# Designing a minibinder against ElfA

An aspartate in a target loop offers a binder both a charged side chain and a backbone for hydrogen bonding. The target is ElfA, the laminin-binding fimbrial subunit of Escherichia coli O157:H7.

Target sequence: ADDNAITDGSVTFNGKVIAPACTLVAATKDSVVTLPDVSATKLQTNGQVSGVQTDVPIELKDCDTTVTKNATFTFNGTADTTQITAFANQASSDAATNVALQMYMNDGTTAIKPDTETGNILLQDGDQTLTFKVDYIATGKATSGNVNAVTNFHINYY

Starting 73-residue minibinder: LLELKLDRALEPSGGSEDGTTYSLIVPEADAREINSADRVRLTDIDGRVFEAESVLAYEVDPDKWVVAFRQIN

The two are predicted to dock like this:
């Protein structure tokens, strides 16, 4: 819609409702992933990762690829202000500084940015575990302390 | 069983305490073929053999598809 000389205006909403191809396993809906402790000596310089990734499994069941063949994920969260592809440390007490959490696709190299839809992931029939990766990433010379982040994820089926 | 011979050495791309992850960039058609197979056997240019029963295939950029897997024992 075009603007008029009067105070009228328009808002366009675009969206899509699709049928889910899979059932998300209930345990995965509220999962907790615990990363191994890391020495600050591995996190000295902006962009440095610890190098020991942790699996983030998302379990799907009863997938039916005749319904849809692809899924994408969006992991919502607060991005780190220095490493904008990483999730900011949200620890409420004794927080480590200069460290964030970087998620990856299963390859361990393709970064997943907060609030950004992944590329298409091909589904398989039946039960399937889609495993993502997470590692610590330094945003400077890290200090010791707690690291915590929460992400809410959304699965889009295509 | 799907068997493929690669024109490159297959190197680790990631890993956790549960094992090493390998990945390769392939055309979309190959990603779809690999994704539909129950089991895949890959031989790299150095003759190393890699087997996987569960692969993850996905698009990372326009016209760039990745197949990632953990080798079975």
């Amino acid at each position: 819609a075009d603007d008029n000389a009067i105070t009228d205006g328009s808002v366009t909403f675009n969206g899509k409702v699709i049928a889910p191809a899979c059932t998300l396993v209930a345990a995965t809906k509220d999962s907790v992933v615990t990363l191994p402790d890391v020495s600050a000596t591995k996190l000295q310089t902006n962009g440095q990762v610890s190098g020991v990734q942790t699996d983030v499994p998302i379990e799907l069941k009863d997938c039916d690829t005749t319904v849809t063949k692809n899924a994408t994920f969006t992991f919502n969260g607060t991005a780190d202000t220095t490493q904008i592809t990483a999730f900011a440390n949200q620890a409420s007490s004794d927080a480590a500084t200069n460290v964030a959490l970087q998620m990856y696709m299963n390859d361990g190299t393709t970064a997943i940015k907060p609030d950004t839809e992944t590329g298409n992931i091909l589904l398989q029939d039946g039960d399937q575990t889609l495993t993502f990766k997470v590692d610590y990433i330094a945003t400077g010379k890290a200090t010791s302390g707690n690291v915590n982040a929460v992400t809410n994820f959304h699965i889009n089926y295509y | 069983l799907l068997e493929l011979k690669l024109d490159r050495a297959l190197e680790p791309s990631g890993g956790s305490e549960d094992g090493t992850t390998y990945s390769l960039i392939v055309p979309e058609a190959d990603a779809r073929e690999i994704n539909s197979a129950d089991r895949v056997r890959l031989t790299d240019i150095d003759g190393r053999v890699f087997e996987a029963e569960s692969v993850l295939a996905y698009e990372v950029d326009p016209d760039k598809w990745v197949v990632a897997f953990r080798q079975i024992n």

That aspartate is ElfA D107. Every structure here is a prediction, and every binding outcome is computed from those structures rather than measured. Mutations are all in the binder, and each step is compared with the working design, the best so far.

## Step 1

What does L56G/Y58F do to the starting design?

Predicted affinity decreases. Glycine gives up the leucine's contacts with ElfA N106, I121 and L130, only grazing N106. Phenylalanine still rests against ElfA M105 and D107 but lacks the hydroxyl for hydrogen bonding to D107. Either loss could contribute, so the starting design stays.

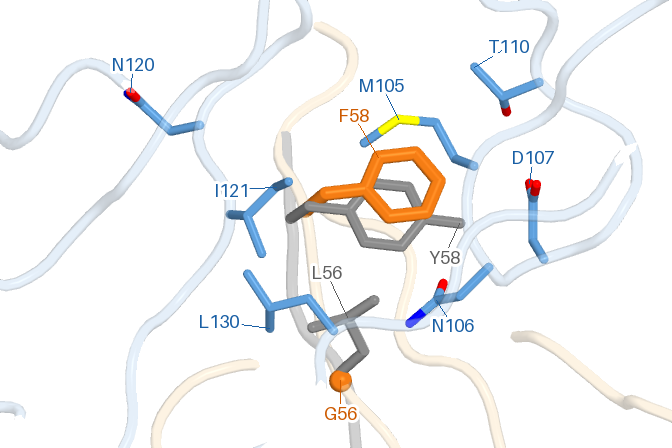
Y58F and L56G near ElfA M105, D107, I121 and L130, with old side chains gray, new ones orange and target residues blue. In every panel, a dashed line is a polar contact in that particular model; the description keeps to bonds found in a majority of the models.

## Step 2

How does N35T/A57M/V60S/R70M fare?

It is a far poorer predicted binder, with no reliable placement on the target. Originally, helix residue N35 hydrogen-bonds to ElfA L123 and Q124, A57 and V60 touch ElfA L122 and T110 respectively, and R70 forms a salt bridge with ElfA D55. The damage cannot be assigned among them.

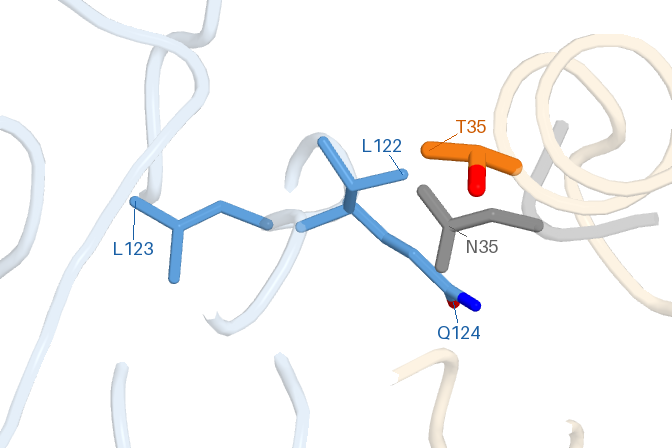
N35T beside ElfA L122, L123 and Q124.

## Step 3

What follows from T21D/F69M?

The pair is expected to hurt badly, and docking becomes uncertain. The binder's T21 hydrogen-bonds to ElfA K133, while its F69 only brushes ElfA N106. Aspartate might suit a lysine, but nearby ElfA D107 could repel it.

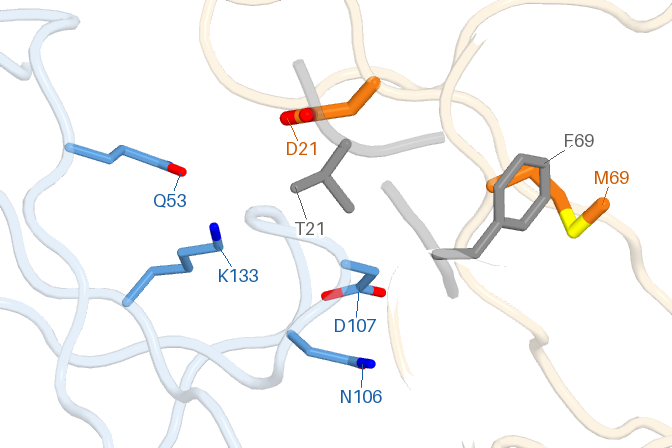
T21D and F69M near ElfA N106, D107 and K133.

## Step 4

What is the effect of S13A/D18E/E59D/A68S?

It is predicted to be strongly deleterious, leaving no trustworthy complex. Alanine cannot make S13's hydrogen bond to the ElfA D107 backbone, and serine adds polarity where A68 meets ElfA N106 and D107. The acid swaps preserve charge near ElfA D55 and N120. No mutation is isolated.

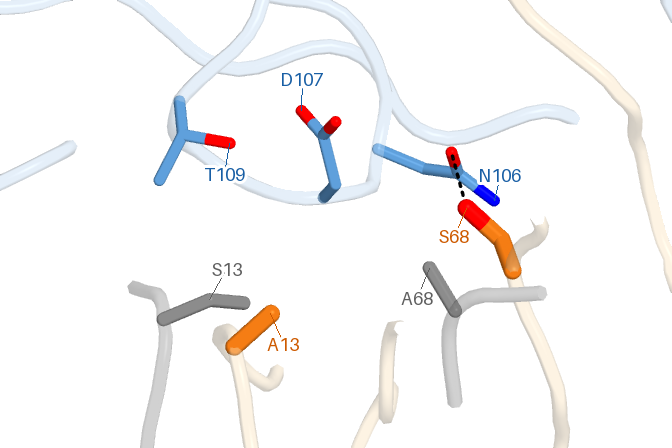
S13A and A68S near ElfA N106, D107 and T109.

## Step 5

How does G14S/D18L/V55I/E59D compare?

Predicted affinity decreases sharply, and the binding mode is unresolved. D18L removes a negative charge near ElfA D55, but G14S adds bulk near ElfA Q53 and G108. The binder's V55 and E59 hydrogen-bond through their backbones, to ElfA Q124 and N120, so their contacts reveal little about the cause.

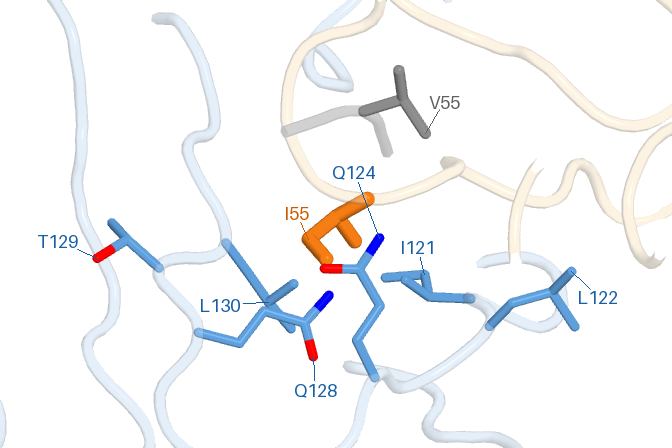
V55I near ElfA I121, Q124 and L130, with the variant laid onto the earlier design's pose.

## Step 6

What does S13N do alone?

It is expected to hurt greatly, with no dependable docking. Serine's hydroxyl reaches from a binder strand to the ElfA D107 backbone. Asparagine is also polar, but its longer amide probably cannot match that geometry. The starting design remains the working design.

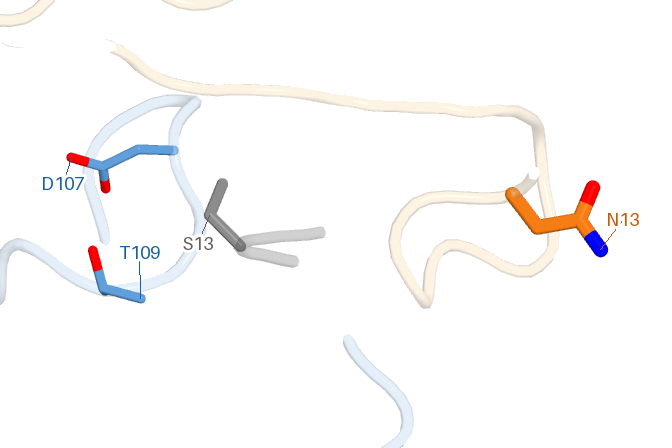
S13N near ElfA D107 and T109, with the variant overlaid on the earlier design's pose.

## Step 7

What comes of G15Y/N35V/Y58F/W65Y?

This is a better predicted binder and becomes the working design. Y15 keeps the backbone pairing with ElfA Q53. V35 and F58 shed hydrogen bonds but still nestle against ElfA L122/Q124 and M105/D107, respectively. Y65 retains contact with ElfA L122, and its hydroxyl allows a hydrogen bond to ElfA N120. The binder's R32 also gains contacts with ElfA K69 and N70. The credit belongs to the set.

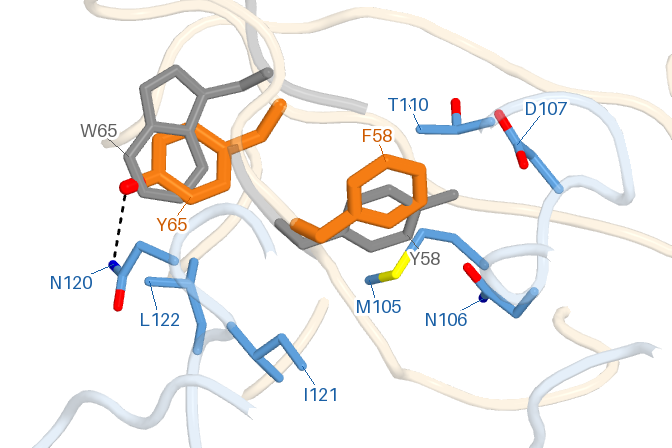
Y58F and W65Y among ElfA M105, D107, N120 and L122.

## Step 8

How does R32S change things?

The mutation is predicted to be deleterious. Arginine extends from the helix, lying along ElfA K69 and L122 and hydrogen-bonding to ElfA N70. Serine only skims L122, which suggests that this position needs reach.

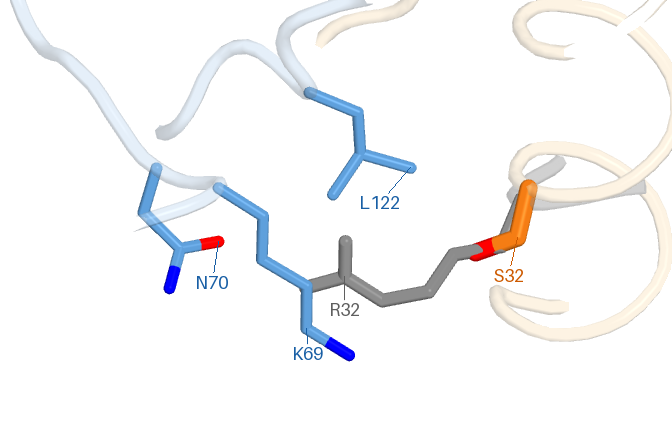
R32S near ElfA K69, N70 and L122.

## Step 9

What happens with Y15R?

Predicted affinity increases, and R15 enters the working design. Both residues make the same backbone pairing with ElfA Q53, so the contacts do not explain the gain.

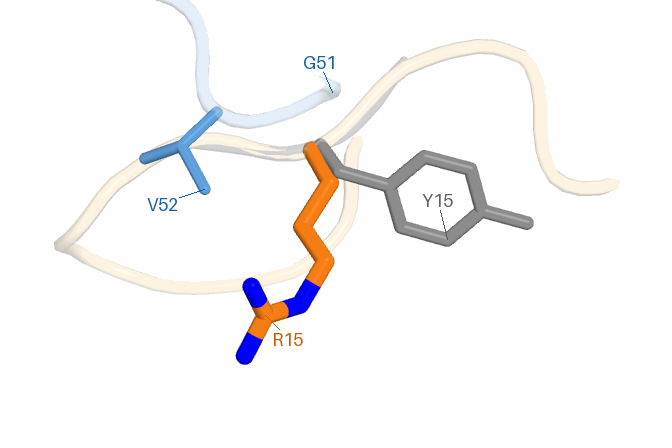
Y15R beside ElfA G51 and V52.

## Step 10

Where does E17G/A31L/L56I/R70Q lead?

It gives a much poorer predicted binder. G17 loses the glutamate's contact with ElfA P36. I56 keeps ElfA N106 and L130 but loses I121, F132 and a backbone hydrogen bond to N106. Q70 removes a positive charge near ElfA K133, and L31 settles against ElfA L122, but these apparent gains do not compensate.

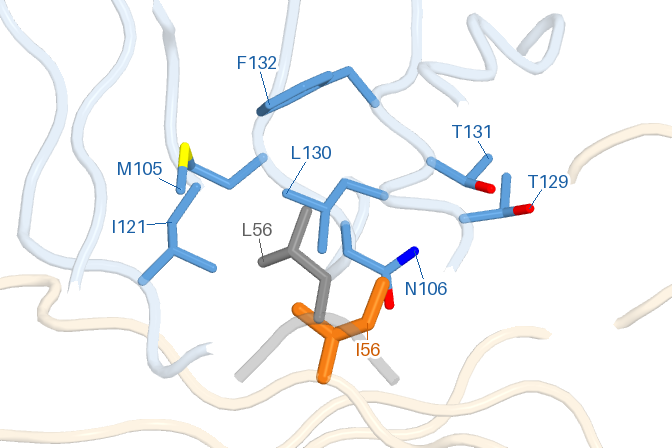
L56I among ElfA N106, I121, L130 and F132.

## Step 11

What is the result of R32T/V55M?

The pair is expected to hurt. Threonine loses arginine's hold on ElfA K69 and scarcely reaches ElfA L122. The binder's M55 trades side-on contact with ElfA Q124 for a backbone hydrogen bond. Given step 8, shortening R32 is the likelier cause.

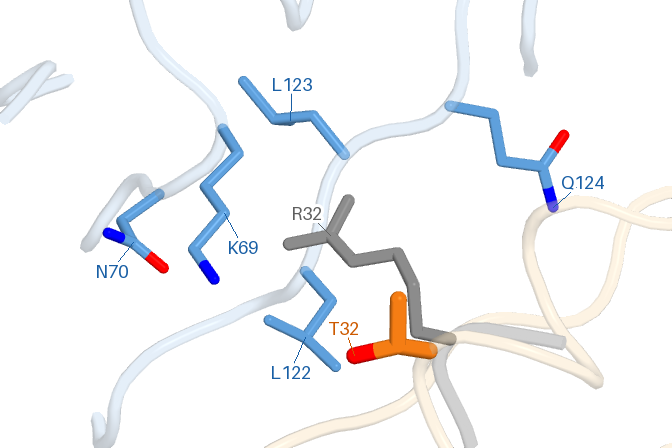
R32T near ElfA K69, N70 and L122.

## Step 12

How does E17Y/F58K perform?

Predicted affinity decreases steeply, and no credible complex emerges. E17Y puts a ring in the loop touching ElfA P36, while F58K removes one from ElfA M105, D107 and T110. Lysine could complement D107 but probably covers this patch poorly, though either mutation may be responsible.

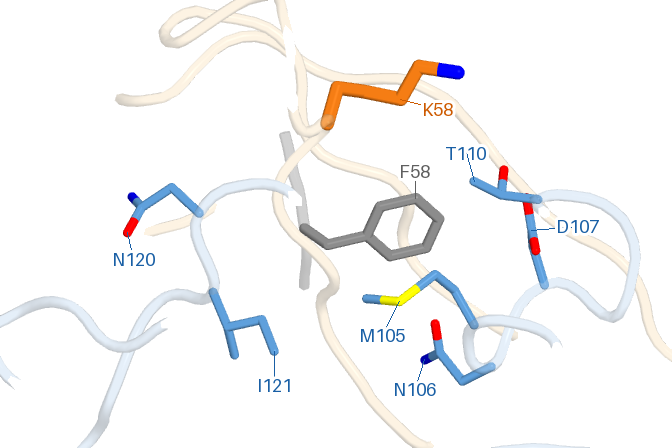
F58K near ElfA M105, D107 and T110, with the variant superimposed on the earlier design's pose.

## Step 13

What does L1M/L10I/R15Y/S36N bring?

The set is predicted to be beneficial and is carried forward. Positions 1, 10 and 36 have no persistent target contact before or after, and Y15 keeps the ElfA Q53 pairing. V35 and F58 gain contact with ElfA L122 and I121, while L56 loses ElfA F132. The effect may be indirect. Since this reverses step 9, arginine is evidently not required at 15.

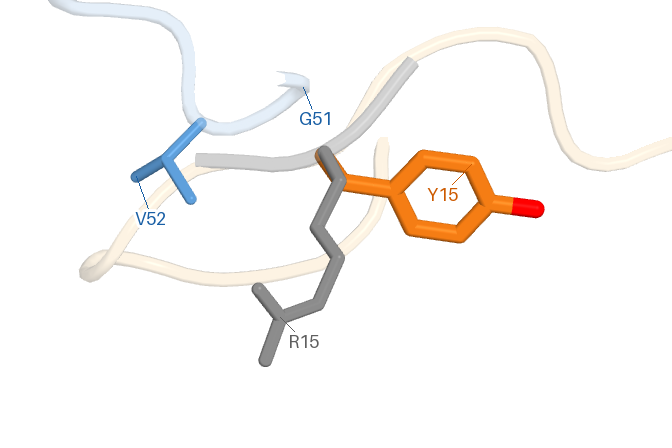
R15Y beside ElfA G51 and V52.

## Step 14

What about Y15S/E17P/V60K/V66T?

Predicted affinity decreases. S15 preserves the pairing with ElfA Q53, P17 leans on ElfA V52, K60 grazes ElfA D107, and T66 touches D107 as valine did. S13 loses its backbone hydrogen bond to ElfA T109, which may matter, but the contacts give no clear cause.

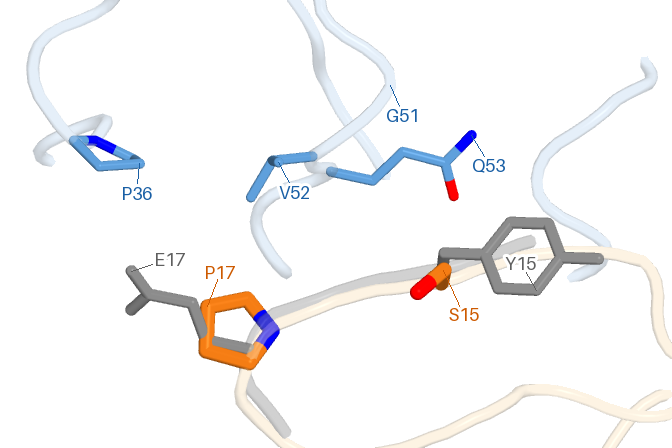
Y15S and E17P near ElfA P36, V52 and Q53.

## Step 15

What does E28G/R70Q do?

It is expected to hurt. The binder's R70 sits near ElfA K133 but forms a salt bridge with ElfA D55. Glutamine loses that bridge, and T21's hydrogen bond to K133 disappears too. E28 only brushes ElfA L122, although glycine could also destabilize its helix.

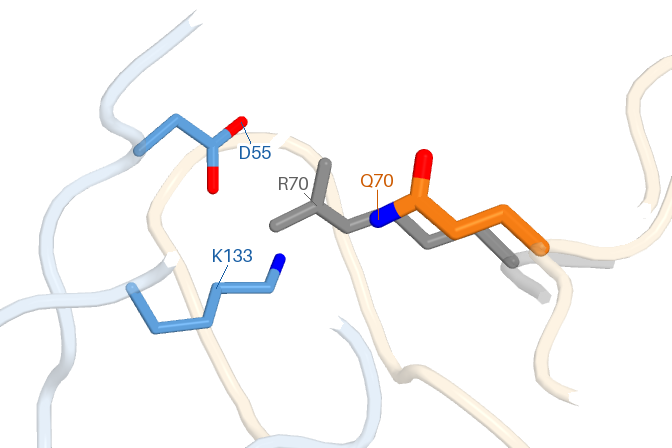
R70Q near ElfA D55 and K133.

## Step 16

How does D18K/L56G fare?

The result is a better predicted binder and the new working design. In a binder loop, K18 replaces repulsion from ElfA D55 with a salt bridge. G56 again gives up ElfA I121 and L130. Because L56G also appears in the poorer variant of step 1, the charge reversal is the likelier benefit, though it is not tested alone.

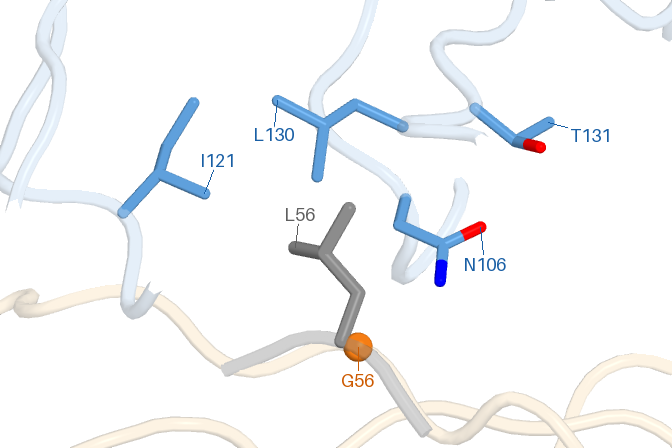
L56G near ElfA N106, I121 and L130.

## Step 17

What follows from A31F/F58Q/V66R/A68S?

The combination is predicted to be highly deleterious, with no convincing placement. F58Q removes the ring against ElfA M105 and I121, while V66R and A68S alter small nonpolar residues touching ElfA D107. A31F adds bulk near ElfA L122. Disruption around D107 is plausible, but no mutation is isolated.

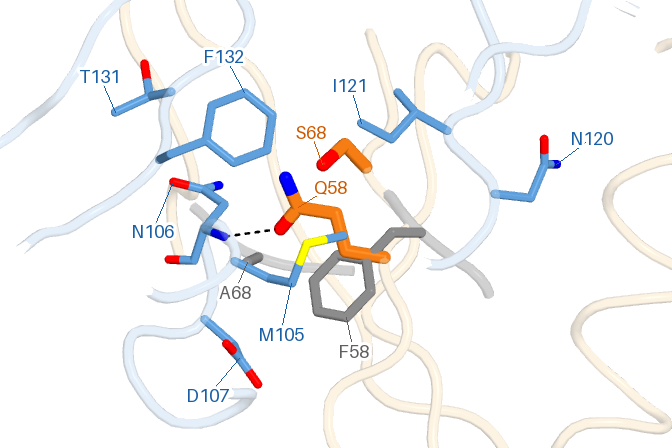
F58Q and A68S near ElfA M105, N106, D107 and I121.

## What ElfA wants from a binder

The best design comes from step 16 and carries L1M/L10I/G15Y/D18K/N35V/S36N/L56G/Y58F/W65Y. It is a far better predicted binder than the start, with a confidently modelled interface.

Final sequence: MLELKLDRAIEPSGYSEKGTTYSLIVPEADAREIVNADRVRLTDIDGRVFEAESVGAFEVDPDKYVVAFRQIN

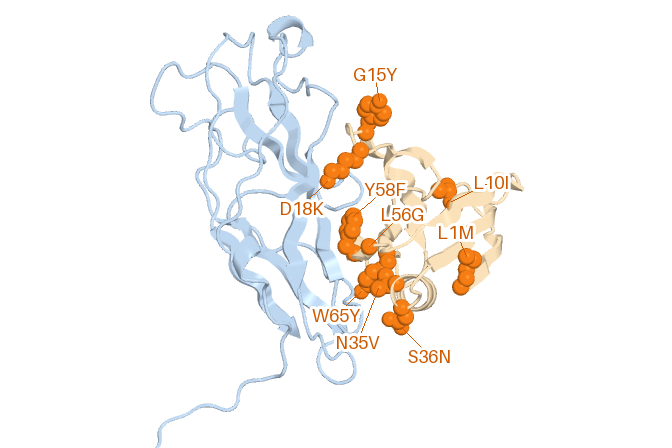
The final complex, with ElfA pale blue, the binder pale orange and side chains that differ from the start as orange spheres.

Around ElfA D107, the predictions favor a small hydroxyl at binder position 13, an aromatic ring at 58 and compact nonpolar residues at 66 and 68. Around ElfA L122, they favor the long R32, with V35 and Y65 alongside. Near ElfA D55, they favor positive charges at 18 and 70, while T21 hydrogen-bonds to ElfA K133. Binder positions 15, 57 and 59 pair through their backbones with ElfA Q53, L122 and N120. Tyrosine and arginine both serve at 15, and a large side chain at 56 appears dispensable.

The clearest things to avoid are replacing S13 and shortening R32, each predicted to hurt in a single mutation. Evidence from combined mutations also argues against losing the ring at 58 or the positive charge at 70.